User: My target is microsporidian 60S ribosomal protein L30: MRGKSNKGDNVTSSLLLAMRTGKYIVGFKRAIKSVIMKKAKCLVISSNFPSTKRKLLEYYSVLAGGLPIIFHSANNEELGSITERGHRLGCISIIDQGEAELIPAKGE

My starting design is an antibody Fv: VH: EVQLVESGGGLVQPGGSLRLSCAASGFTFDDEPMNWVRQAPGKGLEWVSWISDDGDDIYYADSVKGRFTISRDNAKNSLSLQMNSLRDEDTAVYYCARYGDINNDQTIDVWGQGTTVTVSS VL: DIQMTQSPSSVSASVGDRVTITCRASQGVKKRLAWYQQKPGKAPKFLIYAASRLASGVPSRFSGSGSGTDFTLTISSLQPEDFATYYCLQRHGYHRTFGGGTKVEIK

The two are predicted to dock like this:
Amino acid sequence: MRGKSNKGDNVTSSLLLAMRTGKYIVGFKRAIKSVIMKKAKCLVISSNFPSTKRKLLEYYSVLAGGLPIIFHSANNEELGSITERGHRLGCISIIDQGEAELIPAKGE
Amino acid sequence: EVQLVESGGGLVQPGGSLRLSCAASGFTFDDEPMNWVRQAPGKGLEWVSWISDDGDDIYYADSVKGRFTISRDNAKNSLSLQMNSLRDEDTAVYYCARYGDINNDQTIDVWGQGTTVTVSS
Amino acid sequence: DIQMTQSPSSVSASVGDRVTITCRASQGVKKRLAWYQQKPGKAPKFLIYAASRLASGVPSRFSGSGSGTDFTLTISSLQPEDFATYYCLQRHGYHRTFGGGTKVEIK
Repeated sequence: MRGKSNKGDNVTSSLLLAMRTGKYIVGFKRAIKSVIMKKAKCLVISSNFPSTKRKLLEYYSVLAGGLPIIFHSANNEELGSITERGHRLGCISIIDQGEAELIPAKGE
Repeated sequence: EVQLVESGGGLVQPGGSLRLSCAASGFTFDDEPMNWVRQAPGKGLEWVSWISDDGDDIYYADSVKGRFTISRDNAKNSLSLQMNSLRDEDTAVYYCARYGDINNDQTIDVWGQGTTVTVSS
Repeated sequence: DIQMTQSPSSVSASVGDRVTITCRASQGVKKRLAWYQQKPGKAPKFLIYAASRLASGVPSRFSGSGSGTDFTLTISSLQPEDFATYYCLQRHGYHRTFGGGTKVEIK
């Protein structure tokens, strides 16, 4: 099980690569719209994402057939800094992960 | 047509309070973060505050923190700035400004006409 | 807060002149810089984002360049409608900061 110690760092690196080489949408309401329109491939949320908003995202994820939700270890302030958005960022919708492998593949 | 229209400016004494409003039209208001920016007479632009699309995240410039409160009413397409404990240096034209997303590069892209606040003893 | 130093504070120029305005950040802001034009008594107008990308409807005589700490706005051939004050804005930090402005005046 080599490489498991790097999964936290891999999520951040994969997210940044997806944002640089792929397509994404920021903001809670925009993220929901992207799920409803069947454009989203996964969601990434901050560690301090409010529970009421999380429940709504989970609801729409189920309706979309189990859309992956990645819970980043960073809070919304850290996530805003890591992604270089210049504001607190609680929610990101990945439309196309580009060169990244952010969404885990089934099996091994 | 995208429009932002500020109102509520006026003359007020130091230590007083004033509430500014901004009516938005021509775009989906609840999709966009918003700003207040001010300009003192004969001076440059100064960023005042930012609020997220749903109102859950807010930033203030240090010069106004604790005295000003930004808020939004997404049902009414309205942005507000409650200004308390006003000082002479708060005298300015206050602009409502949209923080638009252009190819994932957010910046201030639409400005209102401004409303004038004068704090004078 | 990231300090933005804009120079010159003013420039006198004639129609047809090439005008260059600079903006320097106290720390790196990558390409997270915008430019605005403001005429007297009017709200600012959005010109450039991401240091070099023209906003919709902005004439091609305007260009922006730079990354990190040093940025320029260039007007390749000044027109009568370009006499205005220009501001840079950084959005890298959580507190946005404007440069002090550059007034472009008729000579």

How does it sit on the target?

Reply: All structures and binding effects here are computed, with no experimental test. H: and L: mark the heavy and light chains, each numbered sequentially; unprefixed residues are the target's.

Heavy-chain aspartates form salt bridges with Lys29, Arg30, Lys33, Lys53 and Arg88. Both chains meet the target loop from Glu84 to Arg88, where H:Trp50, H:Tyr59 and L:Tyr94 rest against His87, and L:Lys30 and L:Arg32 pair with Glu84.

User: Does L:R91E make this a better or a worse binder?

Reply: A better one, by prediction. In CDR-L3, the arginine grazes Glu84, Arg85 and Gly86, while the glutamate only brushes Gly86. H:Asp54 gains contact with Lys29, though L:Arg32 loses its Glu84 salt bridge and H:Gln106 its packing against Arg85. The benefit may come from reversing a positive charge near Arg85. This mutant becomes the working design.

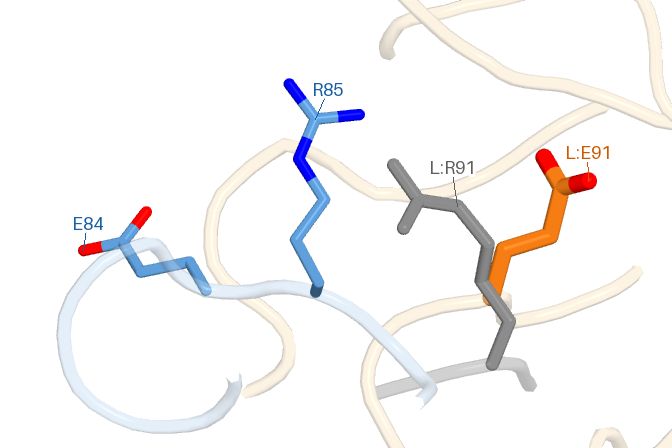
L:R91E near Glu84 and Arg85, with the old side chain gray, the new one orange and target residues blue. These views use one predicted model apiece and draw its polar contacts as dashes; some don't hold up in repeat predictions, and the text doesn't count them.

User: Is there any binding penalty from H:D57T?

Reply: Yes, a large predicted penalty. H:Asp57 in CDR-H2 lies against Arg88 and forms a salt bridge that neutral threonine cannot make. That loss is a plausible cause, but the mutant has no reliably modeled pose to confirm it. The aspartate stays.

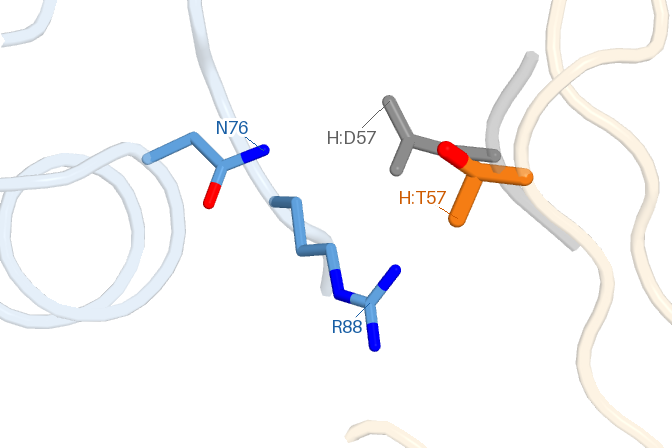
H:D57T beside Asn76 and Arg88.

User: Does H:D30T with H:D57Y make the binder weaker?

Reply: Yes, it is predicted to be much weaker. In the working design, H:Asp30 in CDR-H1 pairs with Lys33, and H:Asp57 with Arg88. Both charges disappear, and the mutant cannot be placed with confidence. Losing H:Asp57 is again suspect, although the effects are not separated. Neither substitution is kept.

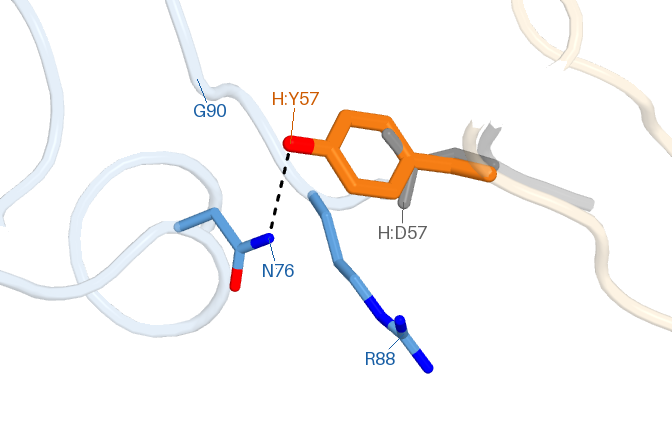
H:D57Y with Asn76, Arg88 and Gly90.

User: Does H:D30L with L:Y94F raise, lower or preserve binding?

Reply: It lowers predicted binding. H:Leu30 gives up the Lys33 salt bridge and only skims Lys29. In CDR-L3, L:Phe94 still lies against Glu77, Gly86 and His87 but lacks the hydroxyl that bonds to the Glu77 backbone. New contacts with Arg85 from H:Gln106 and L:Arg32 apparently fail to compensate, and the pair is dropped.

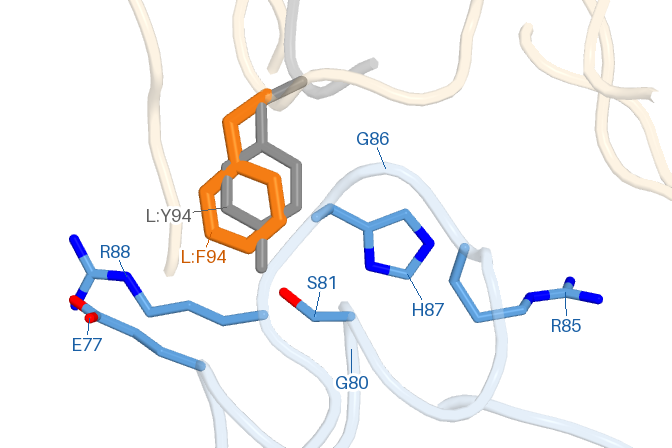
L:Y94F among Glu77, Gly86, His87 and their neighbors.

User: In what direction, if any, would H:D53S with H:Q106M move binding?

Reply: Predicted binding stays about level. H:Asp53 in CDR-H2 lightly touches Gly27 through Arg30, while serine brushes only Arg30. In CDR-H3, methionine trades glutamine's hydrogen bonds to Arg85 and His87 for packing against Arg85. H:Tyr99 gains a bond to the Arg85 backbone and L:Tyr94 meets Arg88, but H:Asp30 loses its Lys33 bridge. These exchanges may cancel, and the working design stands.

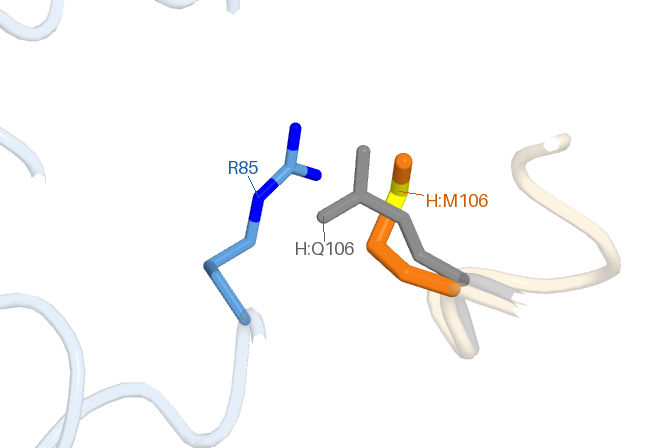
H:Q106M beside Arg85, with the old binder overlaid on the new pose.

User: Is the binder better or worse with H:D101F and H:Q106E?

Reply: Far better, in the predictions. In CDR-H3, H:Asp101 bridges to Arg30, whereas phenylalanine spreads across Tyr24, Ile25, Val26 and Arg30. H:Glu106 keeps the His87 hydrogen bond, lies against Val26 and His87, and forms salt bridges with Arg30 and Arg85. H:Glu32 also pairs with Arg30, and H:Asp30 switches from Lys33 to Lys29.

The ring seems to cover a nonpolar stretch of strand while other acids take over Arg30, though neither substitution can be credited alone. Both enter the working design.

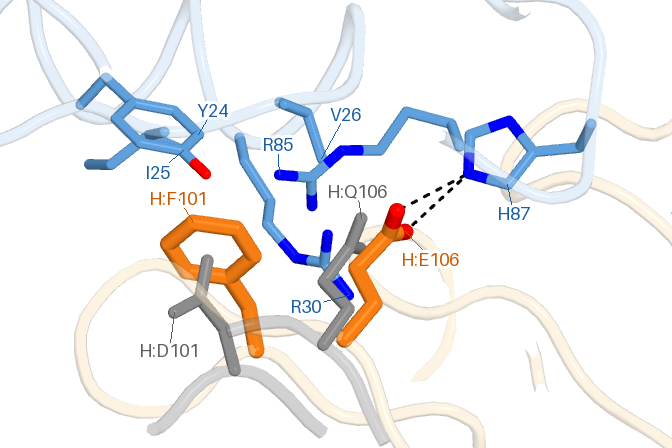
H:D101F and H:Q106E with Tyr24, Ile25, Val26, Arg30, Arg85 and His87.

User: Does L:Y94N carry a binding penalty?

Reply: None is predicted, and no bonus either. Tyrosine bonds to the Glu77 backbone and rests on Gly86 and His87; the smaller asparagine hardly reaches those loop residues. The ring appears dispensable here, but with no gain, the working design retains it.

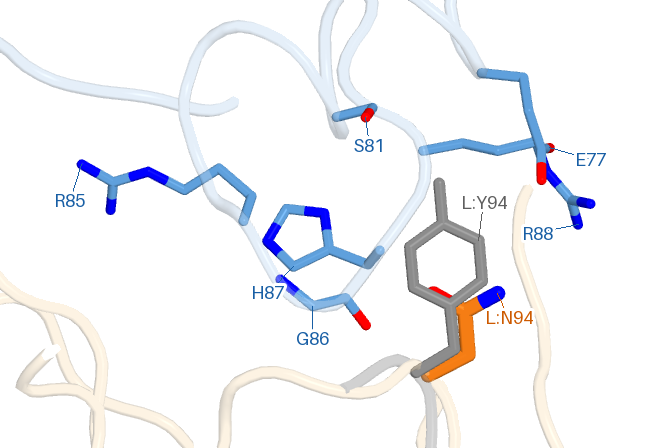
L:Y94N near Glu77, Ser81 and the Arg85 to Arg88 loop.

User: Does L:Y94E weaken the binder?

Reply: No, expected binding is about unchanged. Glutamate gives up tyrosine's contacts and sits near the similarly charged Glu77, while H:Asp30 loses its Lys29 bridge. The contacts do not explain why this is tolerated. Tyrosine stays.

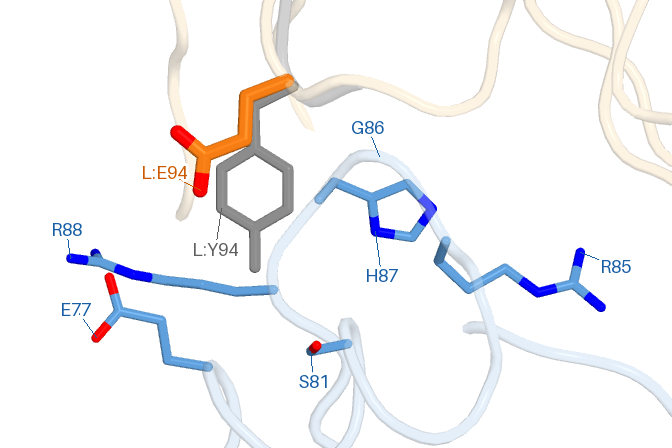
L:Y94E with Glu77, Gly86, His87 and nearby residues.

User: Does H:E32D with H:F101D raise, lower or preserve binding?

Reply: It roughly preserves modeled binding. The shorter H:Asp32 in CDR-H1 loses the Arg30 salt bridge, while H:Asp101 regains one and surrenders the ring's contact with Tyr24 through Val26. H:Asn104 loses its bond to Gly22, but H:Asp54 meets Lys29 and H:Tyr59 adds a bond to Arg88. Phenylalanine thus seems replaceable in this combination. The working design is unchanged.

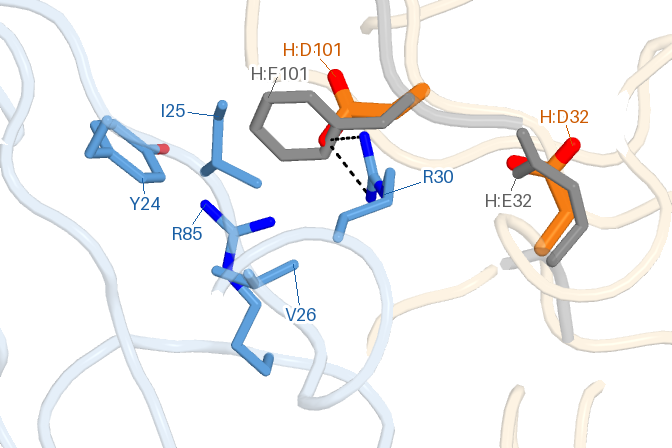
H:E32D and H:F101D with Tyr24, Ile25, Val26, Arg30 and Arg85.

User: Which way, if any, would H:F101D with L:K30R move binding?

Reply: Downward, by prediction. Aspartate again exchanges strand packing for an Arg30 bridge, and H:Glu106 also loses contact with Val26. In CDR-L1, arginine pairs with Glu84 just as lysine does. Lost packing may matter, but the previous mutant tolerates H:F101D, so the accompanying residues probably matter too. Neither substitution is carried forward.

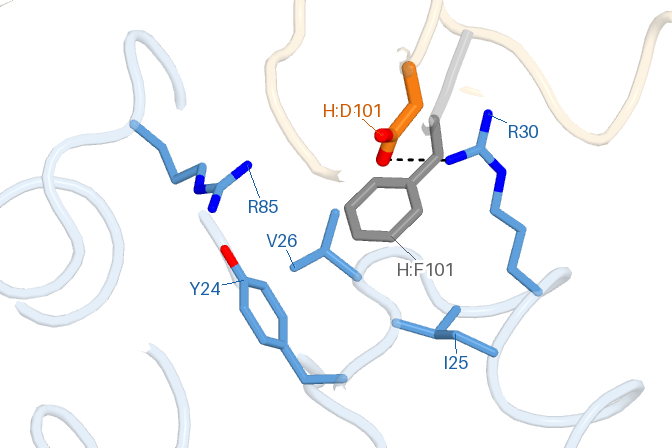
H:F101D beside Tyr24 through Val26, Arg30 and Arg85.

User: Does H:G100N give a better or a worse binder?

Reply: A worse one, as modeled. Both residues only graze Arg30, so the contacts offer no explanation. Glycine may permit a CDR-H3 shape or a tight fit that asparagine disturbs, and it is retained.

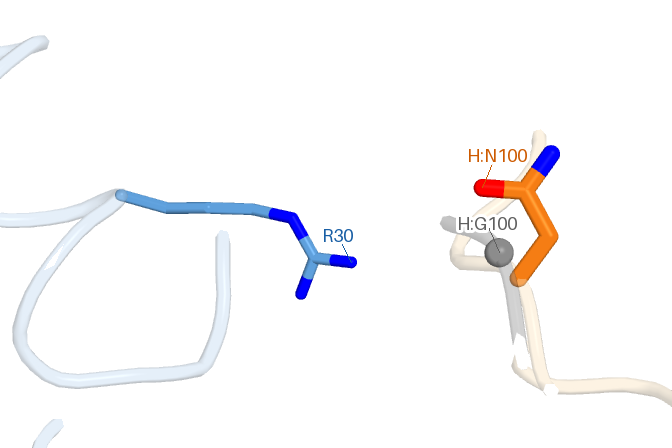
H:G100N next to Arg30.

User: Any binding penalty from H:D31I?

Reply: None; it is a predicted bonus. H:Asp31 in CDR-H1 bridges to Lys33 and bonds through its backbone to Arg30. Isoleucine instead nestles against Lys29, Arg30 and Lys33. These helix residues have long hydrocarbon stems beneath their charged tips, which probably suit a branched nonpolar partner. The substitution joins the working design.

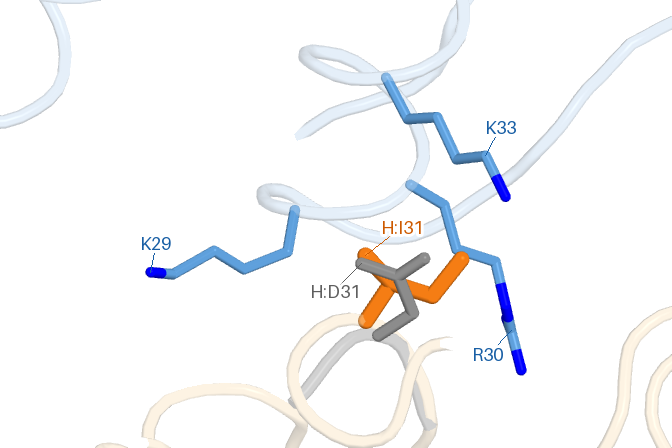
H:D31I with Lys29, Arg30 and Lys33.

User: Does H:Y59V with L:Y94A make the binder weaker?

Reply: Yes, weaker in the predictions. H:Tyr59 in CDR-H2 rests on His87 and bonds to the Arg88 backbone, whereas valine makes no lasting contact. L:Ala94 reduces the ring's packing against Gly86 and His87 to a faint touch on Gly86. Since earlier mutants tolerate losing L:Tyr94, H:Y59V is the likelier cause, though it is not isolated. Both tyrosines stay.

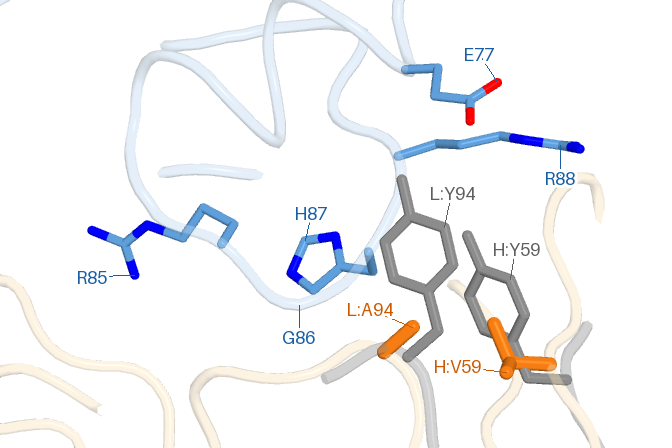
H:Y59V and L:Y94A around Glu77 and the Arg85 to Arg88 loop.

User: Does L:E91R raise, lower or preserve binding?

Reply: It lowers computed binding. Glutamate only skims Gly86, but arginine brings positive charge close to Arg85. Although L:Arg32 recovers its Glu84 bridge, repulsion seems to outweigh that, consistent with the opposite substitution earlier. The working design keeps L:Glu91.

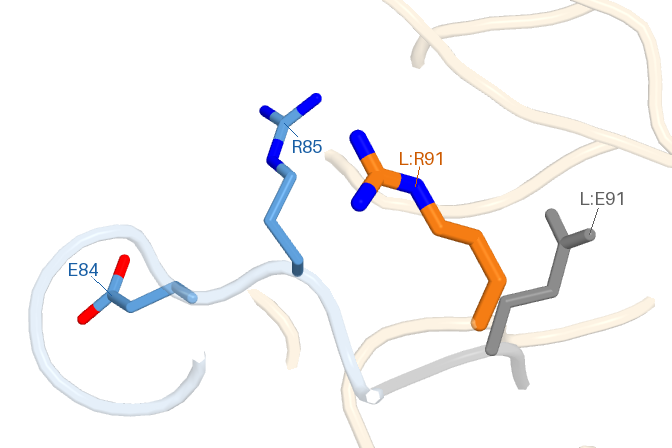
L:E91R near Glu84 and Arg85.

User: In what direction, if any, would L:R96K move binding?

Reply: It is expected to stay about where it is. L:Arg96 in CDR-L3 bonds to the Gly86 backbone, which lysine scarcely reaches, while H:Tyr59 gains packing against Arg88. The bond may be minor or its loss offset. Arginine remains.

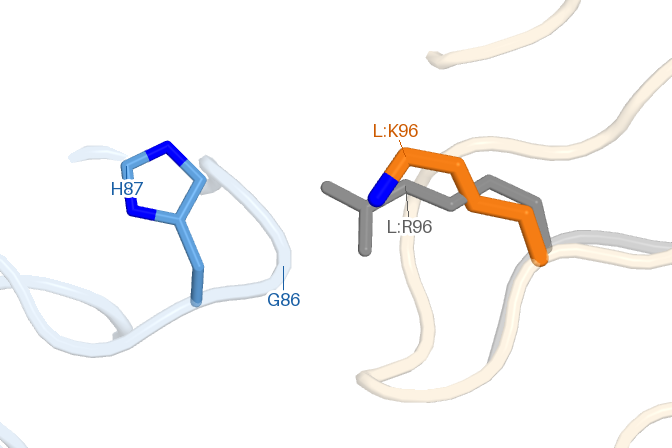
L:R96K beside Gly86 and His87.

User: Which design ranks best overall?

Reply: The one carrying H:D31I, H:D101F, H:Q106E and L:R91E. It is predicted to bind far better than the start, with a confidently modeled interface.

Its sequence is: VH: EVQLVESGGGLVQPGGSLRLSCAASGFTFDIEPMNWVRQAPGKGLEWVSWISDDGDDIYYADSVKGRFTISRDNAKNSLSLQMNSLRDEDTAVYYCARYGFINNDETIDVWGQGTTVTVSS VL: DIQMTQSPSSVSASVGDRVTITCRASQGVKKRLAWYQQKPGKAPKFLIYAASRLASGVPSRFSGSGSGTDFTLTISSLQPEDFATYYCLQEHGYHRTFGGGTKVEIK

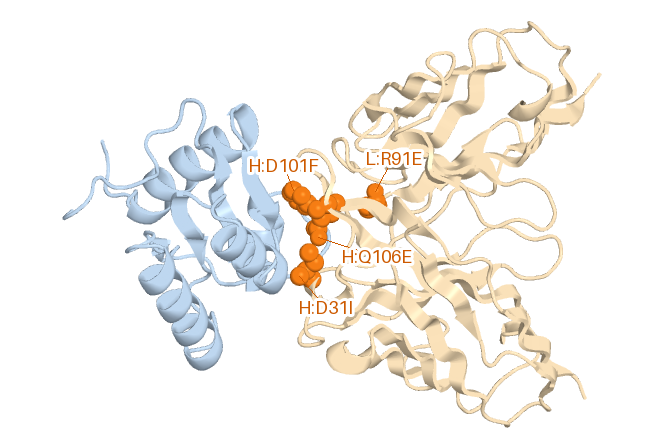
The whole complex, with the target pale blue, the binder pale orange and side chains differing from the start as orange spheres.

User: What does this target want from a binder?

Reply: The predictions favor acids facing its basic residues, combined with well-placed nonpolar packing. The clearest case for an acid is H:Asp57 at Arg88. H:Glu106 and H:Glu32 engage Arg30, and L:91 does better acidic than basic near Arg85. For packing, they favor isoleucine at H:31 along the helix, phenylalanine at H:101 over the strand when paired with H:Glu106, and probably tyrosine at H:59 against His87. H:Trp50 on His87, H:Asn104 on Tyr24, and H:Asp54 and H:Asp56 at Lys53 also support the modeled interface, but no mutant probes them.

L:94 accepts asparagine or glutamate, and L:96 lysine, without predicted gain. The predictions argue against removing the charge at H:57, placing arginine at L:91, replacing H:Gly100 with asparagine, or trimming H:Tyr59 and L:Tyr94 together.